# Mutating a minibinder against ClpS

The target is the ATP-dependent Clp protease adaptor ClpS from an Acidobacteriota bacterium.

Target sequence: MSSAVVLPELGEEVFEGEEFRDEKEKLYYVILLNDEDHTYDYVIEMLVDLFGFDEGKAYDHTVEVDKKGHSRLVTLPLAQAERKRDQIHAYGADWRLERSQGAMAALVEPVE

Starting binder sequence: DHEFLDEIRRAVERVRDYEDLARLYEEFSRRFEREIRSKSAKAQRNFEAFIRYLERLAREARNDEELYREFKFLLRIIIKLAKRLLQ

The predicted pose of the binder on its target:
Amino acid sequence: MSSAVVLPELGEEVFEGEEFRDEKEKLYYVILLNDEDHTYDYVIEMLVDLFGFDEGKAYDHTVEVDKKGHSRLVTLPLAQAERKRDQIHAYGADWRLERSQGAMAALVEPVE
Amino acid sequence: DHEFLDEIRRAVERVRDYEDLARLYEEFSRRFEREIRSKSAKAQRNFEAFIRYLERLAREARNDEELYREFKFLLRIIIKLAKRLLQ
Repeated sequence: MSSAVVLPELGEEVFEGEEFRDEKEKLYYVILLNDEDHTYDYVIEMLVDLFGFDEGKAYDHTVEVDKKGHSRLVTLPLAQAERKRDQIHAYGADWRLERSQGAMAALVEPVE
Repeated sequence: DHEFLDEIRRAVERVRDYEDLARLYEEFSRRFEREIRSKSAKAQRNFEAFIRYLERLAREARNDEELYREFKFLLRIIIKLAKRLLQ
């Protein structure tokens, strides 16, 4: 048995979460947060690179982040969601902007 | 420089096991470090977090198939980012 997030019946999963259903894997949103230090082109490129979105979908998410302050990008099991968050955090500053000092921020939140 | 980055990118696409992938990463890291030293401090910092994350994941990837695929994916991404920086 290798990791805390991977349990035989899933520790949380083994408890059966909701008593009436099989919930082998809890799902989490990966949520991109807005900031003023990244251009639309950066966000679109990042979303295509990291998530494989086509440019239209990446643009729609970019607009949503800009207008609403955040966007739910994908829903994944915890370990995968955390890896995507970490990829976003590692993607780096926007080279188009002098003021950009680092990557955008993302959150991992449980699906209700 | 399209030459070494394209060579490594193509090799990563063909790689089939961890040892070969790790050797390709080491070659990339060595050659890219030389190239990026002539770039601004901002450019160097821009790659610092990615490299640290990738190296942590690579240490775990030897014995984990899912992490091996993630390592391979991230190596492809950092090569693409390096190509954009170096033109």

Every structure and binding effect described here is a computational prediction, not a measurement.

## Design 1

In the starting binder, the initial reference, Glu70 rests against target Arg83 and hydrogen-bonds to target Gln87. Is Glu70 to Trp bad news for binding?

Prediction: Yes, binding suffers badly. No reliable complex emerges, perhaps because a bulky indole cannot replace a carboxylate in this polar spot. The reference stands.

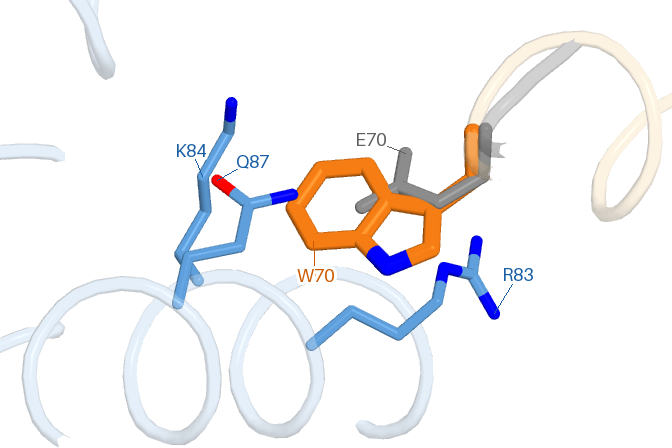
Glu70 to Trp overlaid on the reference pose near target Arg83, Lys84 and Gln87, with the old side chain gray, the new one orange and target residues blue. In every panel, a dashed line is a polar contact in that particular model; the description keeps to bonds found in a majority of the models.

## Design 2

Binder Tyr53 lies against target Asp86 and Ala90, Ala49 grazes target Ala90, Leu57 grazes target Arg83, and Lys39 makes no lasting contact. With Lys39 to Leu, Ala49 to Ser, Tyr53 to Phe and Leu57 to Tyr, would the binder hold on more firmly?

Prediction: Yes, more firmly, and this becomes the reference. Phe53 keeps the old contacts and adds target Gln87, to which Tyr57 hydrogen-bonds, while binder Glu70 loses its own bond there. Binder Glu66 gains target Gln80. Leu39 and Ser49 have no stable partners, so the rings are likelier contributors, though neither is isolated.

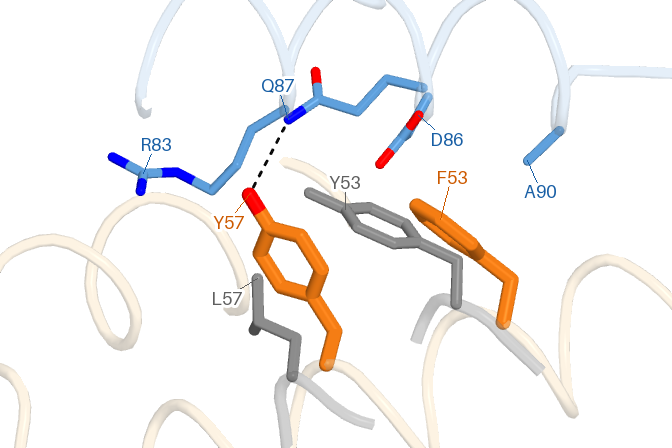
Tyr53 to Phe and Leu57 to Tyr beside target Arg83, Asp86, Gln87 and Ala90.

## Design 3

Binder Lys42 hydrogen-bonds to the backbone of target Leu97, Glu98 and Ser100. Phe53 and Tyr57 meet target Gln87, and Arg84 forms a salt bridge with target Glu45. Does combining Lys42 to Arg, Phe53 to Ala, Tyr57 to Asp and Arg84 to Gln raise binding?

Prediction: It doesn't; it lowers it sharply. The binder has no clear placement. Removing two rings and disturbing two charged contacts probably costs too much, but the blame cannot be divided.

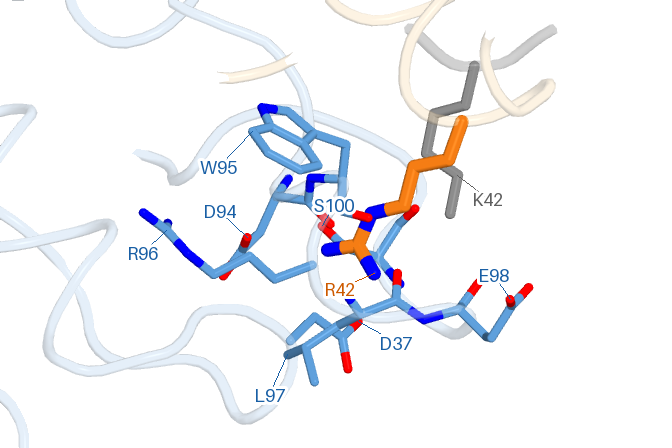
Lys42 to Arg overlaid on the reference pose near target Trp95, Leu97, Glu98 and Ser100.

## Design 4

Binder Glu66 and Glu70 form salt bridges with target Arg83, Phe50 brushes target Ala90, and Leu85 has no regular partner. Would a variant with Phe50 to Leu, Glu66 to Ser, Glu70 to Tyr and Leu85 to Val bind better or worse than the reference?

Prediction: Far worse, with no dependable binding mode. Losing both acids beside target Arg83 is one plausible cause.

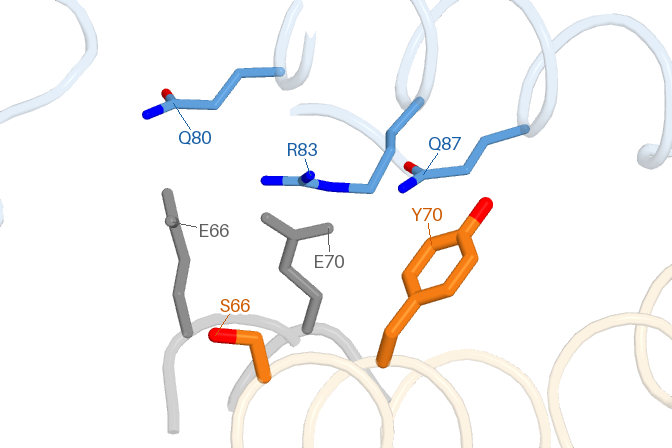
Glu70 to Tyr and Glu66 to Ser overlaid on the reference pose near target Gln80, Arg83 and Gln87.

## Design 5

Binder Phe50 only skims target Ala90. Should Phe50 to Tyr be avoided?

Prediction: Yes, binding drops steeply, and the complex becomes uncertain. So faint a contact does not explain this, although the rigid ring may leave no room for an added hydroxyl.

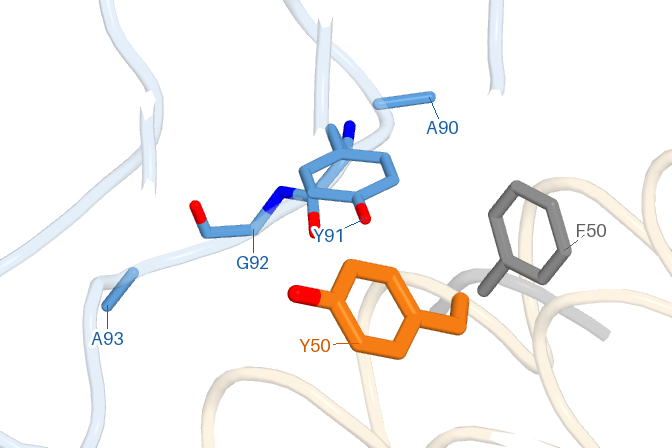
Phe50 to Tyr overlaid on the reference pose near target Ala90, Tyr91, Gly92 and Ala93.

## Design 6

Binder Glu66 touches and hydrogen-bonds to target Gln80, besides pairing with target Arg83. Is Glu66 to Gly bad news for binding?

Prediction: Yes, binding suffers. Gly66 holds neither partner, which probably explains the loss. Glycine may also loosen the binder's fourth helix.

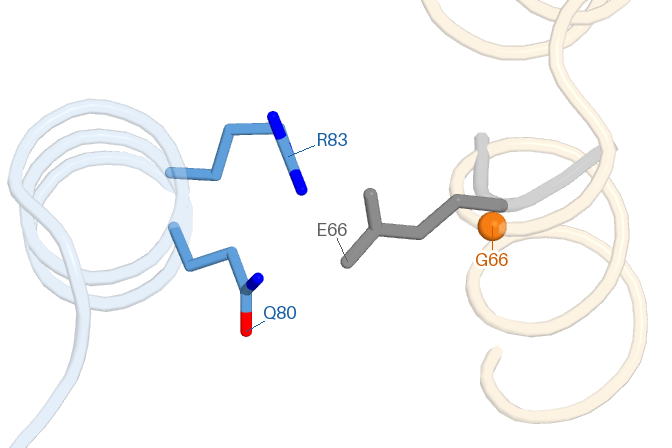
Glu66 to Gly beside target Gln80 and Arg83.

## Design 7

Binder Phe53 covers target Asp86, Gln87 and Ala90, while Glu70 pairs with target Arg83. With Phe53 to Tyr and Glu70 to Val, would the binder grip more firmly?

Prediction: No, much less firmly, and no convincing complex forms. Valine cannot make the salt bridge and suits helices poorly, making it a suspect, though the two effects are not separated.

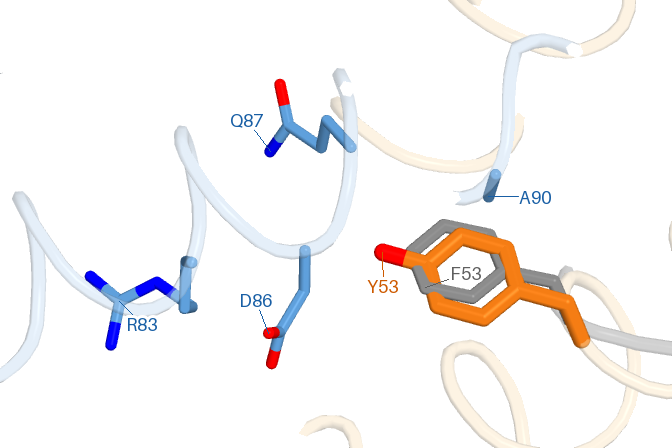
Phe53 to Tyr overlaid on the reference pose near target Arg83, Asp86, Gln87 and Ala90.

## Design 8

Binder Asn46 sits against target Gly92 and hydrogen-bonds to the backbone of target Ala93. Leu67 leans on target Arg83. Do Asn46 to Phe and Leu67 to Phe raise binding?

Prediction: They don't; they lower it greatly. The new contacts are uncertain, but a phenyl ring cannot supply asparagine's hydrogen bond, and either ring might crowd the interface.

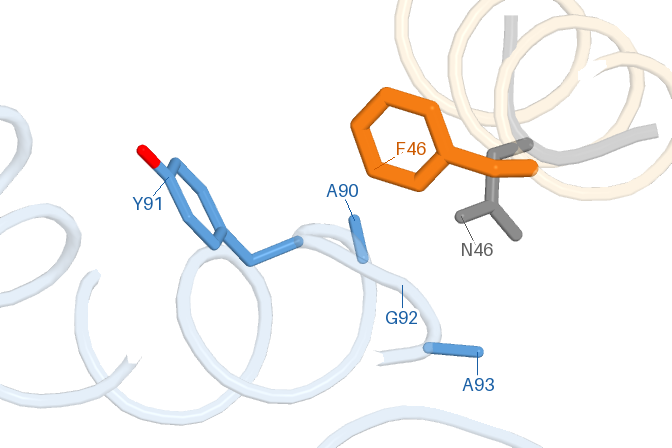
Asn46 to Phe beside target Ala90, Tyr91, Gly92 and Ala93.

## Design 9

Binder Asn46 bonds to target Ala93, Phe53 and Tyr57 share target Gln87, and Arg84 pairs with target Glu45 but lies near the like charge of target Arg96. Would a variant with Asn46 to Arg, Phe53 to Tyr, Tyr57 to Phe and Arg84 to Ala bind better or worse?

Prediction: Neither; about the same, so the reference stays. Arg46 reaches target Tyr42, Gly92 and Trp95 and hydrogen-bonds to target Tyr91. Tyr53 now bonds to target Gln87, Phe57 rests on target Arg83, and Ala84 loses contact. Gains and losses may cancel.

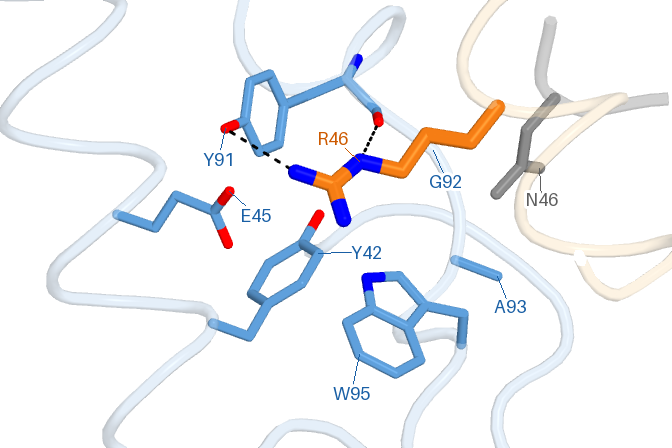
Asn46 to Arg beside target Tyr42, Tyr91, Gly92 and Trp95.

## Design 10

Binder Tyr57 hydrogen-bonds to target Gln87, and Ile77 touches target Asp49. Should Tyr57 to Phe with Ile77 to His be avoided?

Prediction: Yes, binding drops heavily, leaving no trustworthy arrangement. Phe57 is tolerated in design 9, which points toward the polar histidine, although Tyr53 may compensate for the missing hydroxyl in that design.

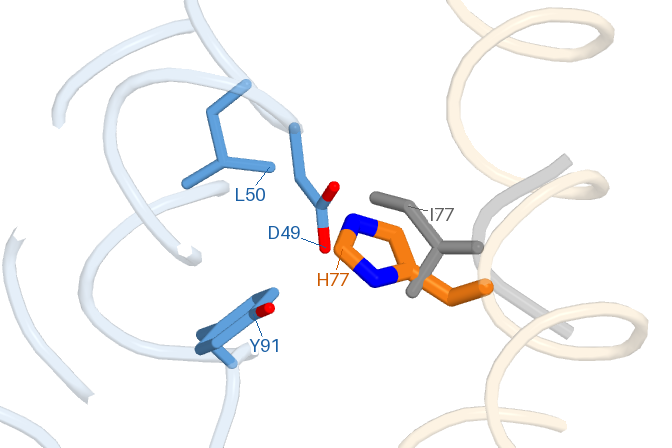
Ile77 to His overlaid on the reference pose near target Asp49, Leu50 and Tyr91.

## Design 11

Binder Tyr57 reaches from the third helix to target Gln87. Is Tyr57 to Glu bad news for binding?

Prediction: Yes, binding suffers severely, and the binder finds no definite position. Although target Arg83 is nearby, a negative charge seems a poor substitute for a large, mostly nonpolar side chain.

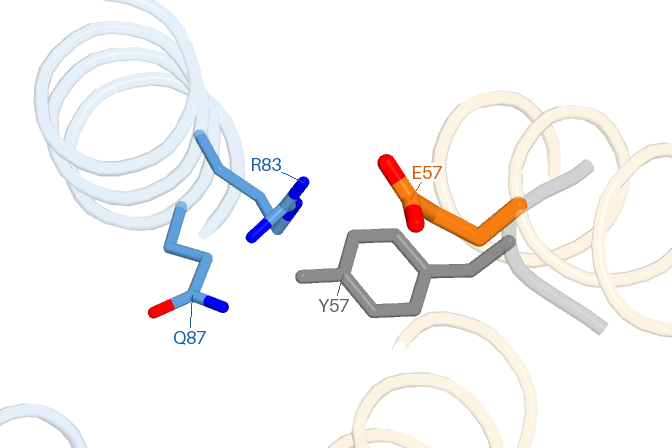
Tyr57 to Glu beside target Arg83 and Gln87.

## Design 12

Binder Glu66 has a hydrogen bond to target Gln80 and a salt bridge to target Arg83. With Glu66 to Gln, would the binder hold on more firmly?

Prediction: Yes, more firmly, and Gln66 joins the reference. It still touches target Gln80 but loses both polar links. Elsewhere, binder Arg84 no longer sits near target Arg96, possibly easing repulsion. The local contacts do not explain the gain.

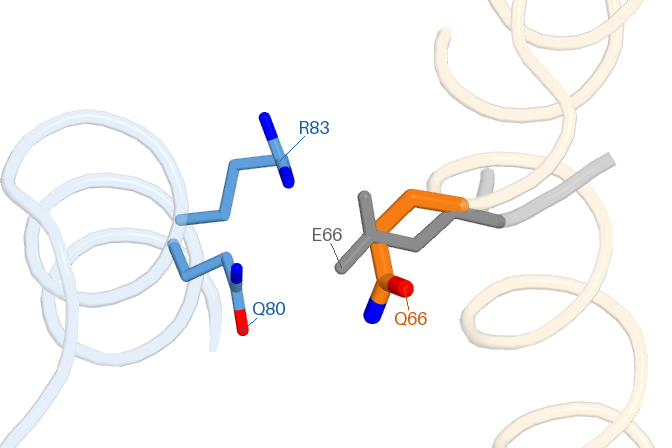
Glu66 to Gln beside target Gln80 and Arg83.

## Design 13

Binder Ile77, on the fourth helix, presses against target Asp49. Does Ile77 to Val raise binding?

Prediction: It doesn't; it lowers it. Val77 still touches target Asp49, but with one carbon fewer it probably fills the space less well.

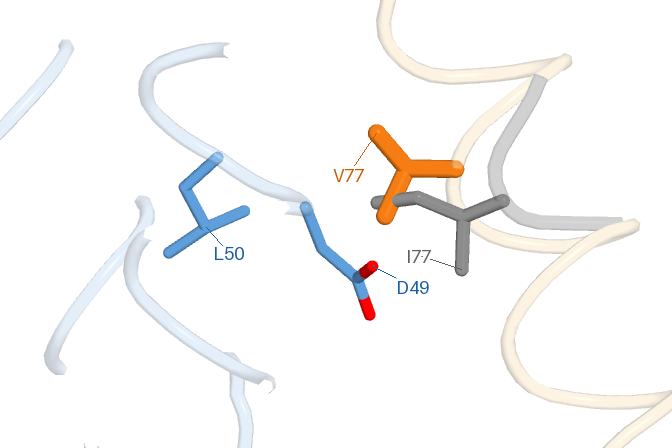
Ile77 to Val beside target Asp49 and Leu50.

## Design 14

Binder Leu67 lies against target Arg83, whereas binder Ala58, Arg59 and Leu75 make no persistent target contact. Would a variant with Ala58 to Ser, Arg59 to Lys, Leu67 to Ala and Leu75 to Phe bind better or worse?

Prediction: Far worse than the reference, with no credible complex. Shortening Leu67 may remove useful packing, though the other mutations could disturb the binder's fold.

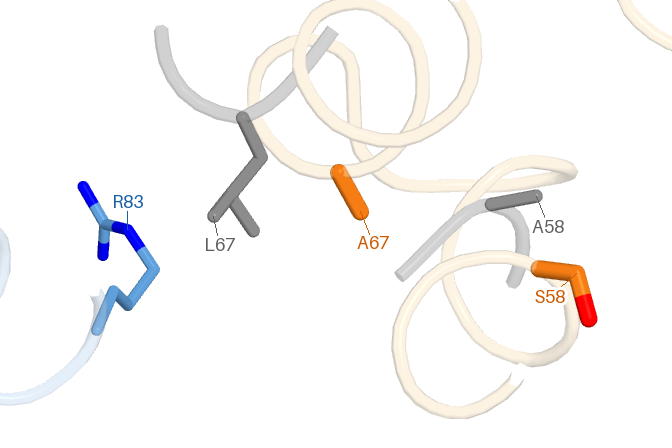
Leu67 to Ala and Ala58 to Ser overlaid on the reference pose near target Arg83.

## Design 15

Binder Asn46 meets the target loop at Gly92 and Ala93, and Leu67 adjoins target Arg83. Should Asn46 to Arg with Leu67 to Arg be avoided?

Prediction: Yes, binding plunges, and the placement is unreliable. Since design 9 tolerates Arg46, repulsion between binder Arg67 and target Arg83 is the likelier cause.

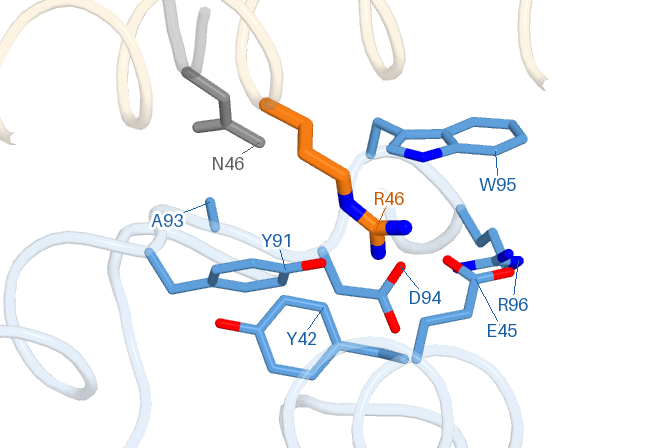
Asn46 to Arg overlaid on the reference pose near target Tyr42, Glu45, Tyr91 and Trp95.

## Design 16

Binder Phe50 scarcely reaches target Ala90, and Ile77 rests on target Asp49. Are Phe50 to Gln and Ile77 to Leu bad news for binding?

Prediction: No, good news: binding rises, and both enter the reference. Gln50 hydrogen-bonds to the backbone of target Tyr91, and Leu77 stays against target Asp49. Binder Ser49 gains a bond to the backbone of target Ala90, and binder Leu74 meets target Leu50, while Phe53 leaves target Asp86. The backbone bonds plausibly help, but neither mutation can take sole credit.

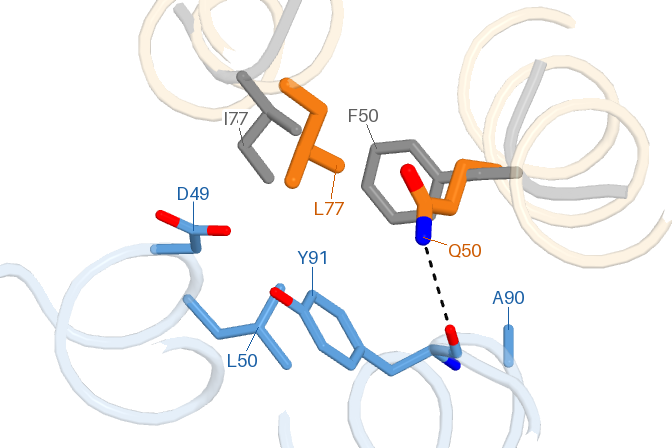
Ile77 to Leu and Phe50 to Gln beside target Asp49, Leu50, Ala90 and Tyr91.

## Design 17

Neither binder Tyr25, on the second helix, nor Leu85, on the fourth, consistently touches the target. Do Tyr25 to Phe and Leu85 to Tyr raise binding?

Prediction: They don't; they lower it drastically, leaving the complex ill-defined. Interface contacts offer no explanation, though the binder's internal packing may change.

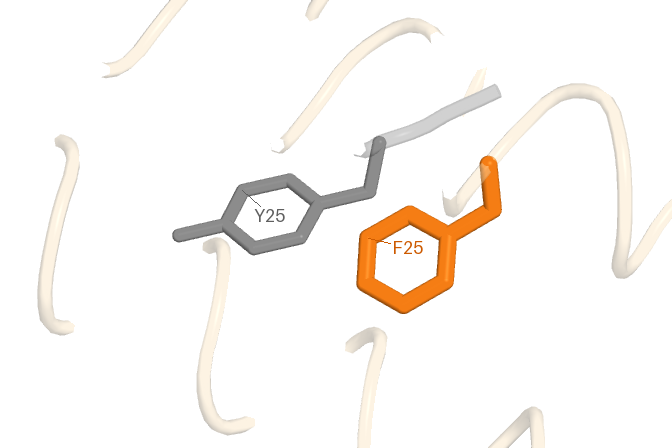
Tyr25 to Phe overlaid on the reference pose, with no target residue close enough to draw.

## Design 18

Binder Leu77 sits against target Asp49. Would the Leu77 to Val variant bind better or worse than the reference?

Prediction: Far worse, without a well-defined complex. As in design 13, valine appears too short for this site.

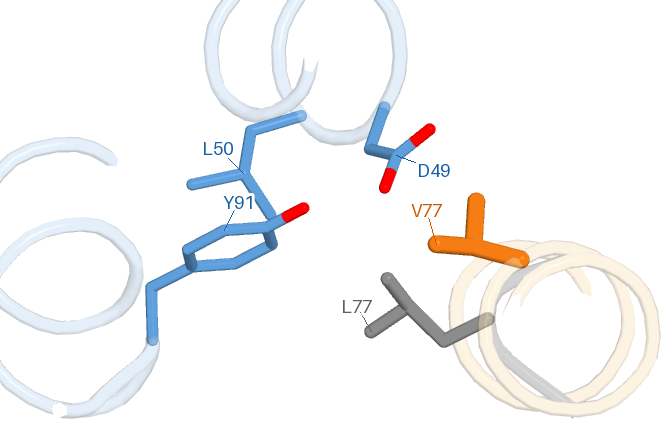
Leu77 to Val overlaid on the reference pose near target Asp49, Leu50 and Tyr91.

## Design 19

Binder Phe4, on the first helix, has no sustained target contact. Should Phe4 to Trp be avoided?

Prediction: Yes, binding drops sharply, and no clear binding mode remains. The contacts do not account for this; the larger ring might distort the helical bundle.

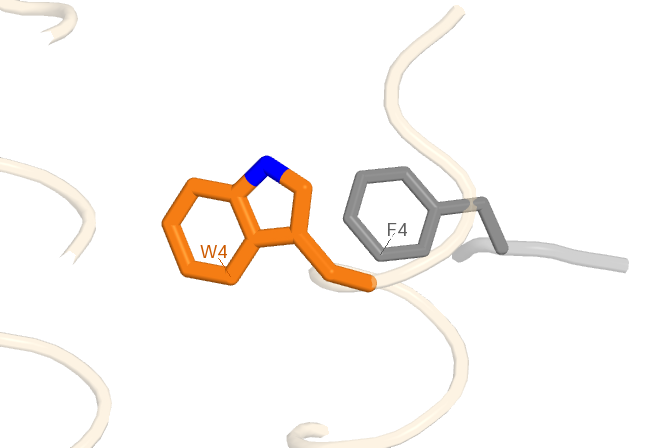
Phe4 to Trp overlaid on the reference pose, with no target residue close enough to draw.

## What the predictions favor

Design 16 is the best overall, predicted to bind far better than the start and with a confidently modelled interface. It carries Lys39 to Leu, Ala49 to Ser, Phe50 to Gln, Tyr53 to Phe, Leu57 to Tyr, Glu66 to Gln and Ile77 to Leu.

Final binder sequence: DHEFLDEIRRAVERVRDYEDLARLYEEFSRRFEREIRSLSAKAQRNFESQIRFLERYAREARNDEQLYREFKFLLRLIIKLAKRLLQ

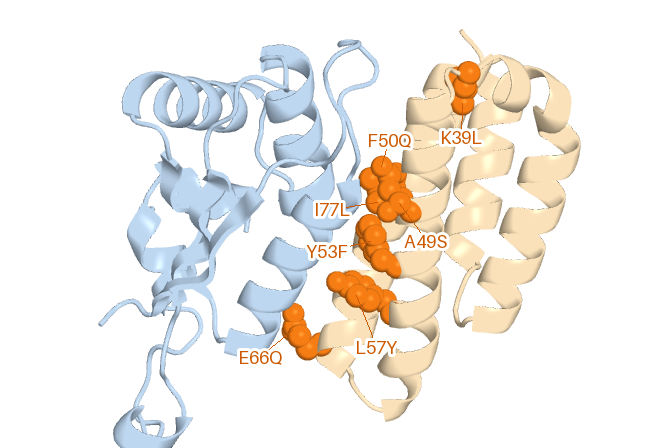
The final complex, with the target pale blue, the binder pale orange and side chains that differ from the start as orange spheres.

On the binder's third helix, the predictions favor polar side chains that hydrogen-bond to the target's backbone between Ala90 and Ser100, as binder Lys42, Asn46, Ser49 and Gln50 do. They also favor aromatic rings at binder positions 53 and 57, one offering a hydroxyl to target Gln87.

On the fourth helix, they favor Leu67 and acidic Glu70 against target Arg83, neutral Gln66 beside target Gln80, and a leucine-sized aliphatic residue at 77 against target Asp49. Nonpolar binder Phe73 and Leu74 cover target Leu50, and binder Lys80 pairs with target Asp49, though no design varies these three.

The predictions argue against Trp70, Tyr50, Glu57, Gly66 and Val77 in the binder, each harmful alone, and less certainly against replacing Leu67. They also argue against treating positions outside the interface as free to change, since Phe4 to Trp alone greatly weakens modelled binding.